Mutational analysis of a minibinder against a methyltransferase DNA-binding domain protein

The starting design was an 85-residue minibinder that lay with its third helix against a Chloroflexota protein containing a methylated-DNA-[protein]-cysteine S-methyltransferase DNA-binding domain. All structures and changes in binding described here were computed, not measured in the laboratory.

Target sequence: MNLPSPPDPQAFYEQVWLICKQIPAGRVTTYGQIASMIPPPAGIDPQIYQRIAPRWVGDAMTRAFSEDMVEGDHPAAVPWQRVINSQGRIAMREGGHGYREQMVRLEAEAVEFDSRDRVDFNRFGWEGPPQAWLTEHGFKQPKSLRAGSTHRSSDDSPEQLSLFP

Starting design: SSKETVDNLIKVASKIKDLDVFEKQMRKAAPILKELGVKFSDFIDKLLYYMNQNGKKPTKEQFALLKKLNKEYGGDDDDDYYYDD

Predicted complex (target, then binder):
């Protein structure tokens, strides 16, 4: 089944990769947190965008992973391993090479998985780039991954949140 | 073909304004999608994008319903969009 693509896929993916490069070693983010920082492209309703955009972030991560597996690790590489799902789990198939590679890389960065293969966002969740950096690049404030955040602009308490990561 | 089936389900659902009729149609689609090997979350994304491209906007109630149904018929990895290798 052919899934929808961003209106300008390369432009969208470059924004995703730029944000991903800001994630520090030993921290993790989600597809939804990255998506929350990128403004909706023209022609897409914001509520529909919020539902679909995490998938497009995933597409960007697939491209980063594929390039890394061919060219190997280098200083300008996108740290695709630091992006996991909102449940704190590696999104790739558990029996696949990519799943094992992501887990090994995260463990080498001292990220811990519990007995259910979940990462604790209270300990390892990324808070996003500095505000000045976000403003410079025209990005929005990220949603918080940590419980008990007092930052109102990133609070994801509303009841429609499963459609809006 | 399975593509034609999915496209028809999308077109039908996109035209429904009554919330109860919309819910019944989506629940009818769920077993069909499962038989075709189509993730319910993928179907929702395709439906929403189709509506956007045709100048249609889901109501607040339709969004809430889609959230409910995705939790019911979707897998544990509903916000997981990274493909398997």
């Amino acid at each position: 089944m052919n899934l929808p693509s961003p209106p300008d896929p390369q432009a969208f993916y470059e924004q995703v990769w730029l944000i991903c490069k800001q994630i520090p070693a030993g921290r993790v983010t989600t597809y939804g947190q990255i998506a929350s920082m990128i403004p909706p492209p023209a022609g897409i309703d914001p509520q529909i965008y919020q539902r679909i955009a995490p998938r497009w972030v995933g597409d960007a991560m697939t491209r980063a992973f594929s390039e890394d597996m061919v060219e190997g690790d280098h200083p300008a590489a996108v740290p695709w391993q630091r992006v996991i799902n909102s449940q704190g789990r590696i999104a790739m198939r558990e029996g696949g090479h990519g799943y094992r590679e992501q887990m090994v890389r995260l463990e080498a960065e001292a990220v811990e998985f519990d007995s259910r293969d979940r990462v604790d966002f209270n300990r390892f969740g990324w808070e996003g780039p500095p505000q000045a950096w976000l403003t410079e690049h025209g990005f929005k404030q990220p949603k918080s991954l940590r419980a008990g955040s007092t930052h109102r602009s990133s609070d994801d308490s509303p009841e429609q949140l499963s459609l809006f990561p | 073909s399975s593509k034609e089936t999915v496209d028809n389900l999308i077109k039908v659902a996109s035209k429904i304004k009554d919330l109860d009729v919309f819910e019944k149609q989506m629940r009818k689609a769920a077993p069909i999608l499962k038989e075709l090997g189509v993730k319910f979350s993928d179907f929702i994304d395709k439906l929403l994008y189709y509506m956007n491209q045709n100048g249609k906007k889901p109501t607040k109630e339709q969004f809430a319903l889609l959230k409910k149904l995705n939790k019911e018929y979707g897998g544990d990895d509903d916000d997981d969009y990274y493909y398997d290798d």

On that helix, binder Asp42 formed a salt bridge with target Arg55, and binder Asp45 with both Arg51 and Arg55. Binder Leu48, Tyr49, Pro58 and Phe63 covered a hydrophobic patch around target Ile48 and Ile52. Binder Lys46 met the target's N-terminus, while a tail rich in aspartate and tyrosine reached the loop around target Ser86. Mutations were made only in the binder, and each step was compared with the running best.

Step 1. With tryptophan in place of Asp42 and tyrosine in place of Asp85, the modelled interface deteriorated. Trp42 lay against target Met1 and Arg55 but gave up the salt bridge to that arginine, while Tyr85 settled onto target Phe65, which the aspartate had only grazed. The lost charge pair may have outweighed the added packing, although neither mutation was tested alone.

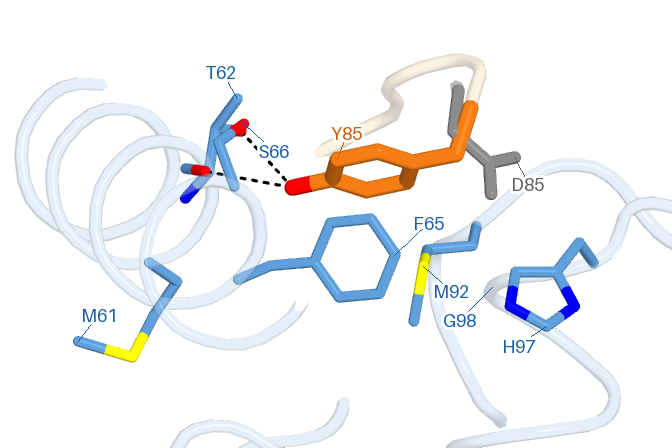
Tyrosine (orange) in place of binder Asp85 (gray), with target residues including Thr62, Phe65 and Met92 in blue. In every panel, a dashed line is a polar contact in that particular model; the description keeps to bonds found in a majority of the models.

Step 2. Aspartate in place of Tyr82 was predicted to be harmless but no better, and was not kept. Either side chain merely brushed target Ala91, so there was apparently little to lose in this pose. The binder shifted, bringing its Tyr81 against target Tyr31 and Gly58.

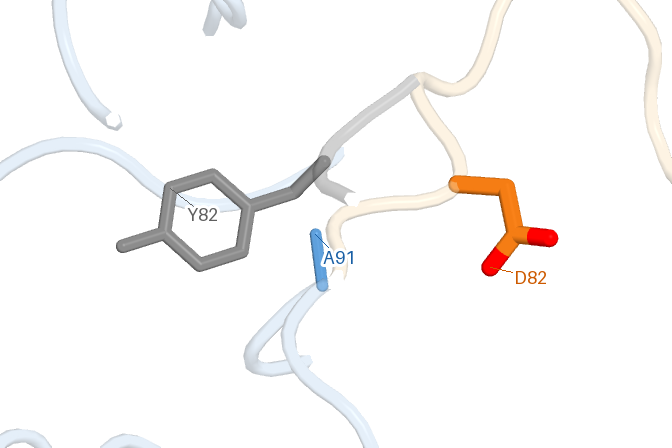
Aspartate in place of binder Tyr82 near target Ala91, with the old binder laid onto the new pose.

Step 3. Phenylalanine in place of Leu48, together with lysine in place of Asp79, gave a poorer predicted binder. Phe48 retained the leucine's contacts with target Ile48 and Arg51, whereas Lys79 lost the hydrogen bond to target Ser86, and the pose moved. Either the bulkier ring or the reversed charge could have been responsible.

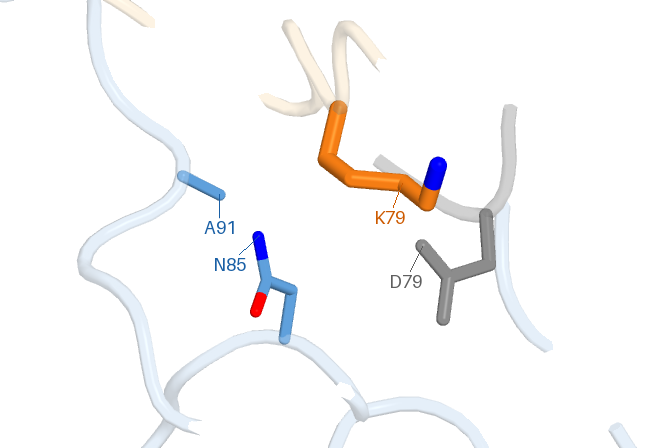
Lysine in place of binder Asp79 near target Asn85 and Ala91, with the old binder superposed on the new pose.

Step 4. Threonine in place of Asp79 left the modelled interface about as good as before, and the starting design remained the running best. The hydrogen bond to target Ser86 again disappeared, with Thr79 only skimming target Asn85. That bond therefore seemed dispensable, and its loss alone was unlikely to explain step 3.

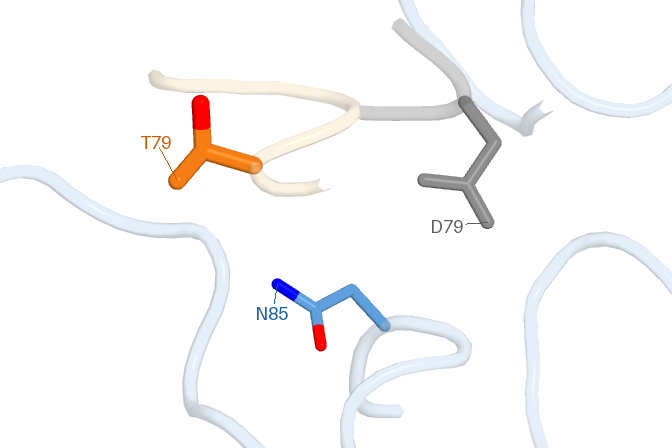
Threonine in place of binder Asp79 near target Asn85, with the old binder overlaid on the new pose.

Step 5. Asparagine in place of Lys57 and valine in place of Phe63 were together predicted to be very harmful. Lys57 had formed a salt bridge with the target's Asp45, and Phe63 had covered target Gln47 and Ile48. The variant could not be placed reliably, perhaps because the shorter side chains supplied neither the charge nor the reach.

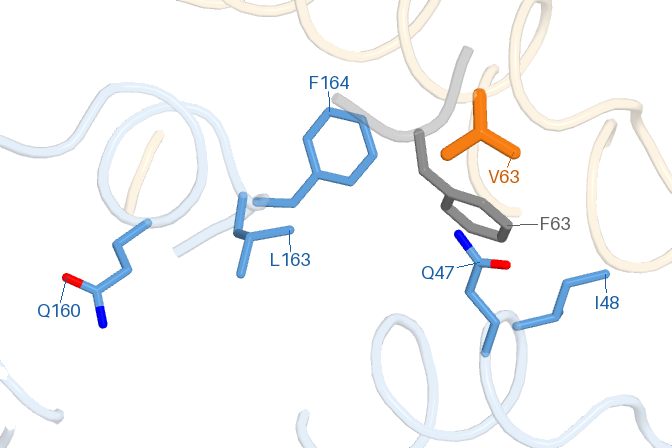
Valine in place of binder Phe63, with target Gln47, Ile48, Leu163 and Phe164.

Step 6. Glutamate in place of Asp77 made no appreciable difference to predicted binding and was not adopted. Although the pose shifted, neither residue held a lasting contact with the target, and the negative charge was conserved.

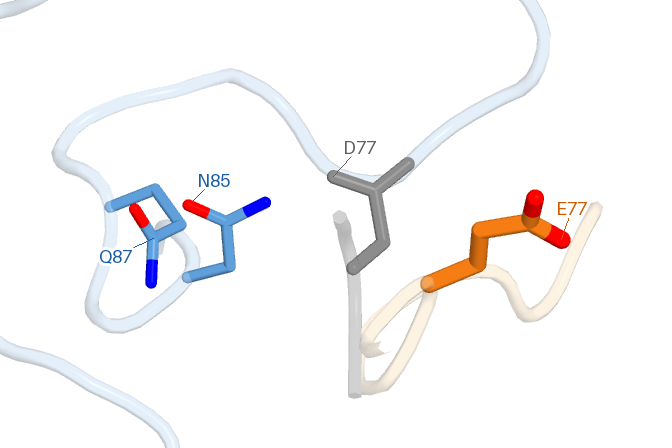
Glutamate in place of binder Asp77, with target Asn85 and Gln87.

Step 7. The design with tryptophan in place of Leu66 and glutamate in place of Tyr81 was a far poorer predicted binder. No dependable pose emerged. Tyr81 had rested on target Pro54 and Arg55, where its flat ring may have mattered. Leu66 had made no persistent target contact, but a large tryptophan there could have disturbed the binder's own helices.

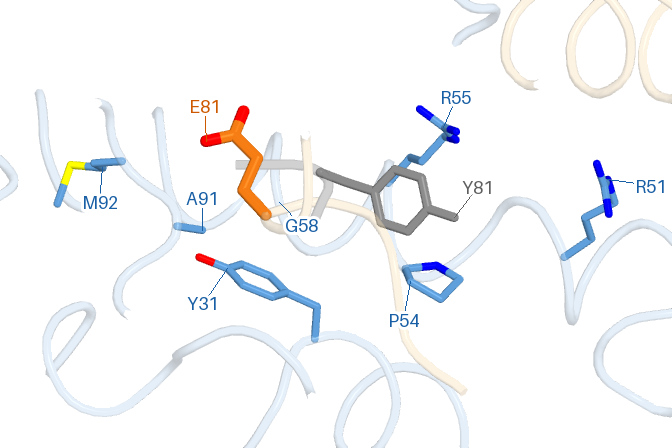
Glutamate in place of binder Tyr81, with target Tyr31, Pro54, Arg55 and Gly58.

Step 8. With isoleucine in place of Val38 and leucine in place of Asp45, the modelled interface deteriorated sharply. Ile38 touched target Met1 as valine had. Leu45 lay against target Arg51 but could not replace the salt bridges to Arg51 and Arg55, the likelier source of damage. As the pose shifted, other packing was lost, including that of binder Asn52 on target Ile44.

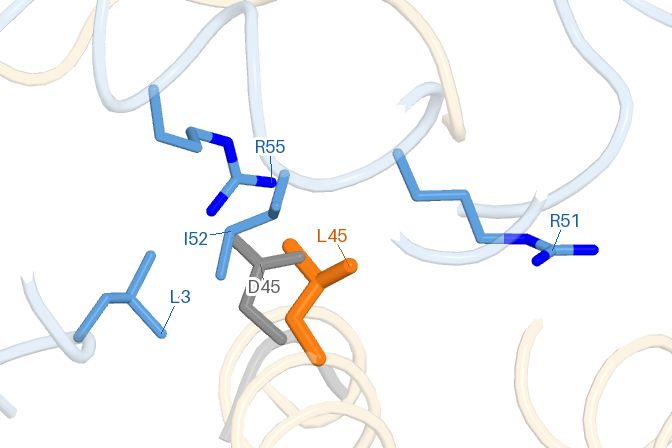
Leucine in place of binder Asp45, with target Leu3, Arg51, Ile52 and Arg55.

Step 9. Aspartate in place of Asn52, combined with alanine in place of Asp80, was predicted to be severely harmful. Asn52 had hydrogen-bonded to the backbone of target Gly43 and Asp45, whereas Asp80 had made only glancing contacts. Aspartate lacks the amide's hydrogen-bond donor and might also repel the target's Asp45. This pointed to position 52, but the mutations were not separated and the new pose was too uncertain to interpret.

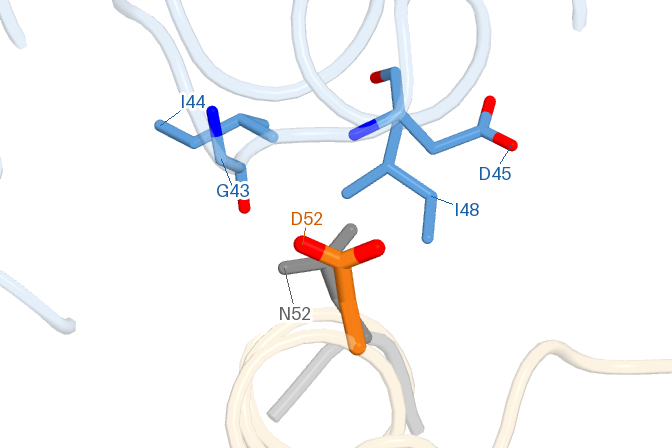
Aspartate in place of binder Asn52, with target Gly43, Ile44, Asp45 and Ile48.

Step 10. With lysine in place of Glu72 and aspartate in place of Tyr83, the modelled interface improved, and both mutations entered the running best. Tyr83 had only grazed the target, but Asp83 formed a salt bridge with target Lys143. In the shifted pose, binder Tyr81 gained packing against target Tyr31 and Gly58, and binder Tyr82 against target Arg51. A better-anchored tail was a plausible explanation. Position 72 made no stable target contact before or after, though an indirect contribution could not be excluded.

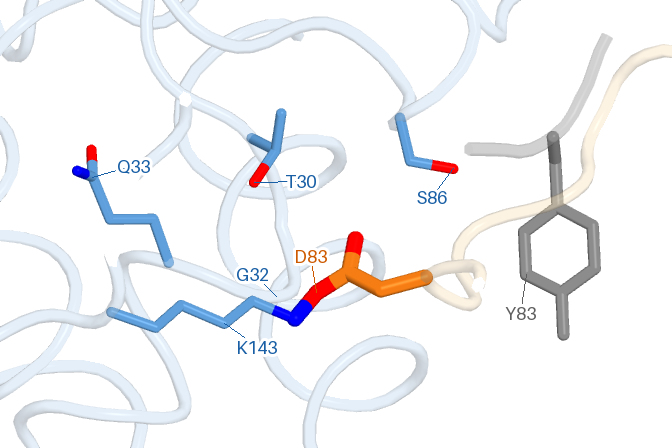
Aspartate in place of binder Tyr83 near target Gly32, Ser86 and Lys143, with the old binder laid onto the new pose.

Step 11. Lysine in place of Asp45 and arginine in place of Lys57 produced a much poorer predicted binder than the new running best. Arg57 preserved the salt bridge to the target's Asp45. Binder Lys45 touched target Leu3 and Arg55, but put a positive charge where aspartate had paired with the arginines, which was probably the main cost. Binder Tyr82 also lost a hydrogen bond to target Arg55 as the pose moved.

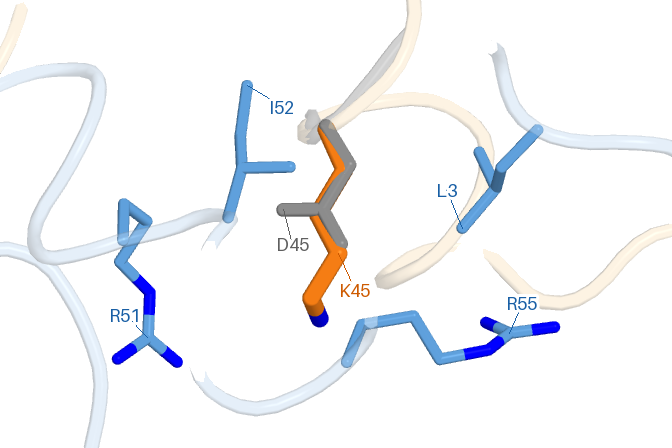
Lysine in place of binder Asp45, with target Leu3, Arg51, Ile52 and Arg55.

Step 12. Glutamate in place of Asn8 and aspartate in place of Lys46 were jointly predicted to be very harmful. Lys46 had lain along target Met1 and hydrogen-bonded to the backbone of target Asn2, while binder Asn8 had no consistent partner. A short, acidic side chain may have been unable to cover the target's N-terminus, but the variant yielded no trustworthy pose in which to check this.

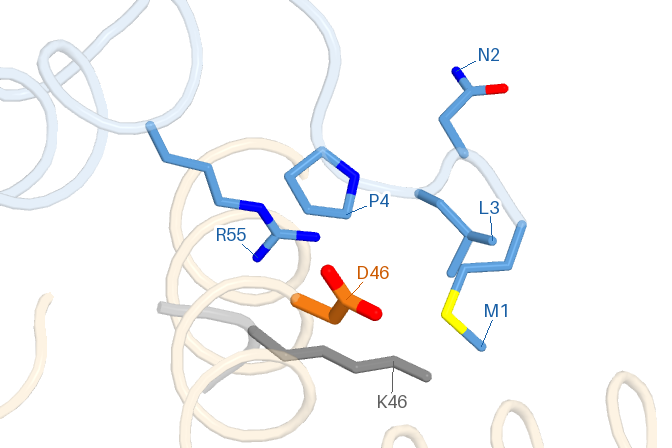
Aspartate in place of binder Lys46, with target Met1 to Pro4 and Arg55.

Step 13. With histidine in place of Lys46 and aspartate in place of Tyr82, the modelled interface deteriorated greatly. His46 kept the hydrogen bond to target Asn2 and contacted Met1 through Pro4, although binder Asp42 lost its packing on target Leu3. Asp82 gave up the tyrosine's packing on target Arg51 and hydrogen bonds to Arg55 and Ser86. The mutation tolerated in step 2 may thus have become costly once Tyr82 was engaged, though histidine could have shared the blame.

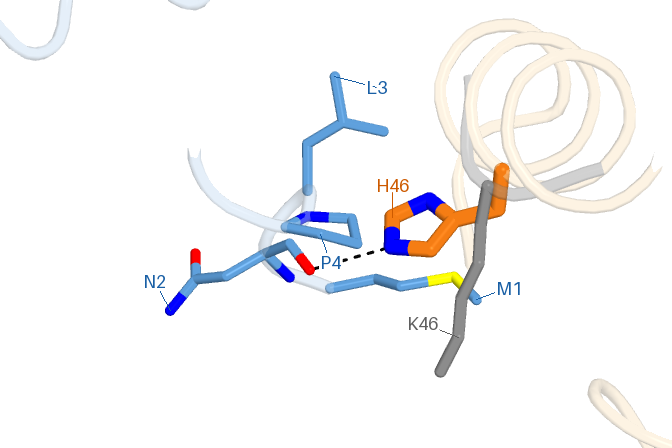
Histidine in place of binder Lys46, with target Met1, Asn2, Leu3 and Pro4.

Step 14. Serine in place of Asp45, with glutamine in place of Asp83, gave a far poorer predicted binder. Ser45 offered only a hydrogen bond to target Arg51, and Gln83 no longer engaged target Lys143. Packing by binder Phe63, Tyr81 and Tyr82 also diminished. Neutral polar groups apparently could not stand in for the charges at one or both sites.

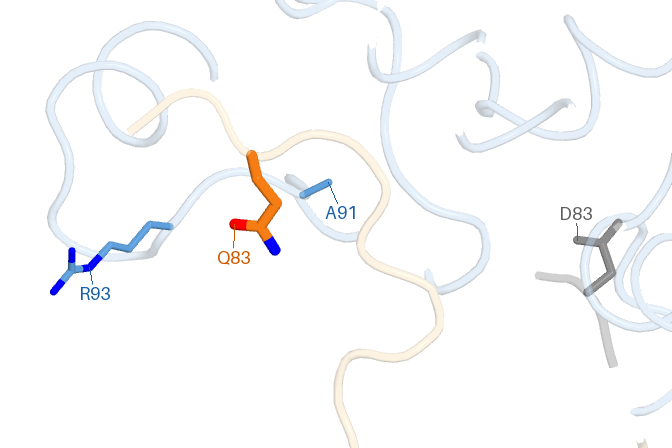
Glutamine in place of binder Asp83 near target Ala91 and Arg93, with the old binder superposed on the new pose.

Step 15. Leucine in place of Asp45, this time alone, was predicted to be strongly harmful. Leu45 fitted against target Leu3, Arg51, Ile52 and Arg55, but the salt bridges vanished and the pose shifted. Together with the lysine and serine variants, this suggested that the arginines needed an opposing charge, for which hydrophobic contact was no substitute.

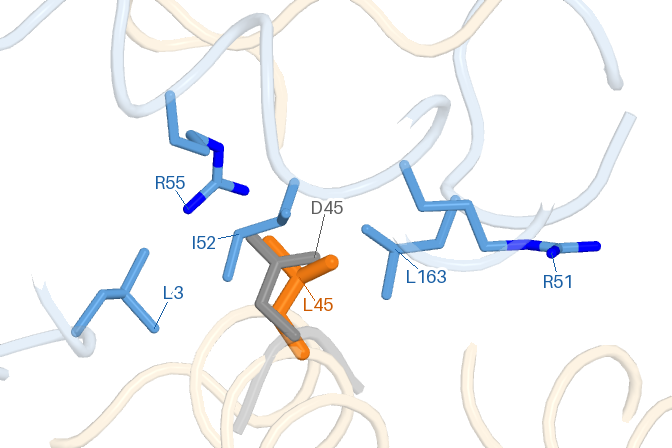
Leucine in place of binder Asp45, with target Leu3, Arg51, Ile52, Arg55 and Leu163.

Step 16. Methionine in place of Lys46 was predicted to be helpful and was carried forward. Met46 gave up the backbone hydrogen bond to target Asn2 and lay against Asn2 and Leu3. Target Met1 now met the binder's first helix, contacting Ile10 and Lys11 and hydrogen-bonding through its backbone to Asp7. A long, uncharged side chain probably suited this largely nonpolar segment. The gain came even though binder Tyr49 lost a hydrogen bond to target Ser5, and binder Tyr81 its packing on target Arg55.

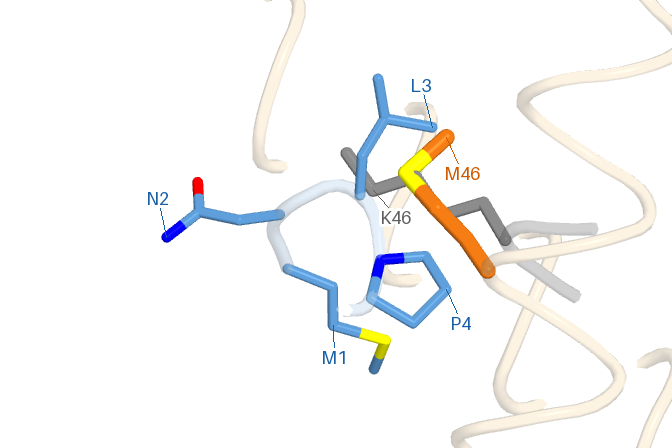
Methionine in place of binder Lys46, with target Met1, Asn2, Leu3 and Pro4.

The best design overall carried methionine in place of Lys46, lysine in place of Glu72 and aspartate in place of Tyr83. It was a far better predicted binder than the starting design, and its interface was modelled with confidence.

Final design: SSKETVDNLIKVASKIKDLDVFEKQMRKAAPILKELGVKFSDFIDMLLYYMNQNGKKPTKEQFALLKKLNKKYGGDDDDDYYDDD

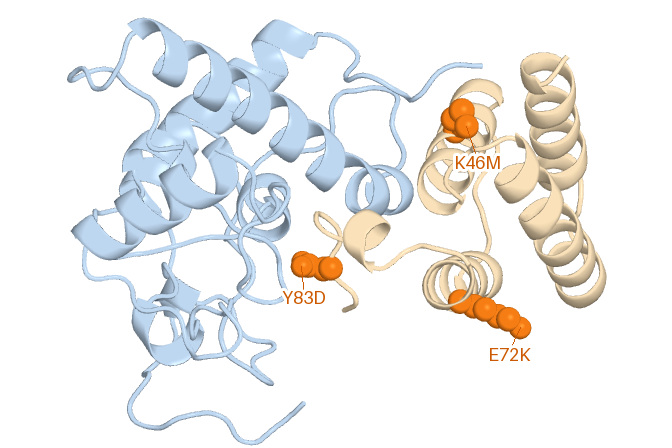
The whole final complex, with the target in pale blue, the binder in pale orange and side chains that differ from the start as orange spheres.

The predictions most clearly favored a negative charge at binder position 45, facing target Arg51 and Arg55, and a flexible nonpolar side chain such as methionine at binder position 46, beside the target's N-terminus. On the weaker evidence of paired mutations, they favored acidic binder residues at 42 and 83 for target Arg55 and Lys143, an amide at 52 for the target's loop backbone, and a positive charge at 57 for the target's Asp45. They likewise supported keeping binder Leu48 and Phe63 over target Ile48, with tyrosines at binder positions 81 and 82 once the tail was seated. Binder positions 77 and 79 tolerated modest changes. The changes to avoid, by these predictions, were neutralizing or reversing the charge at 45 and, less certainly, placing aspartate at 46 or 52 or trading an engaged aromatic ring for a small or acidic side chain.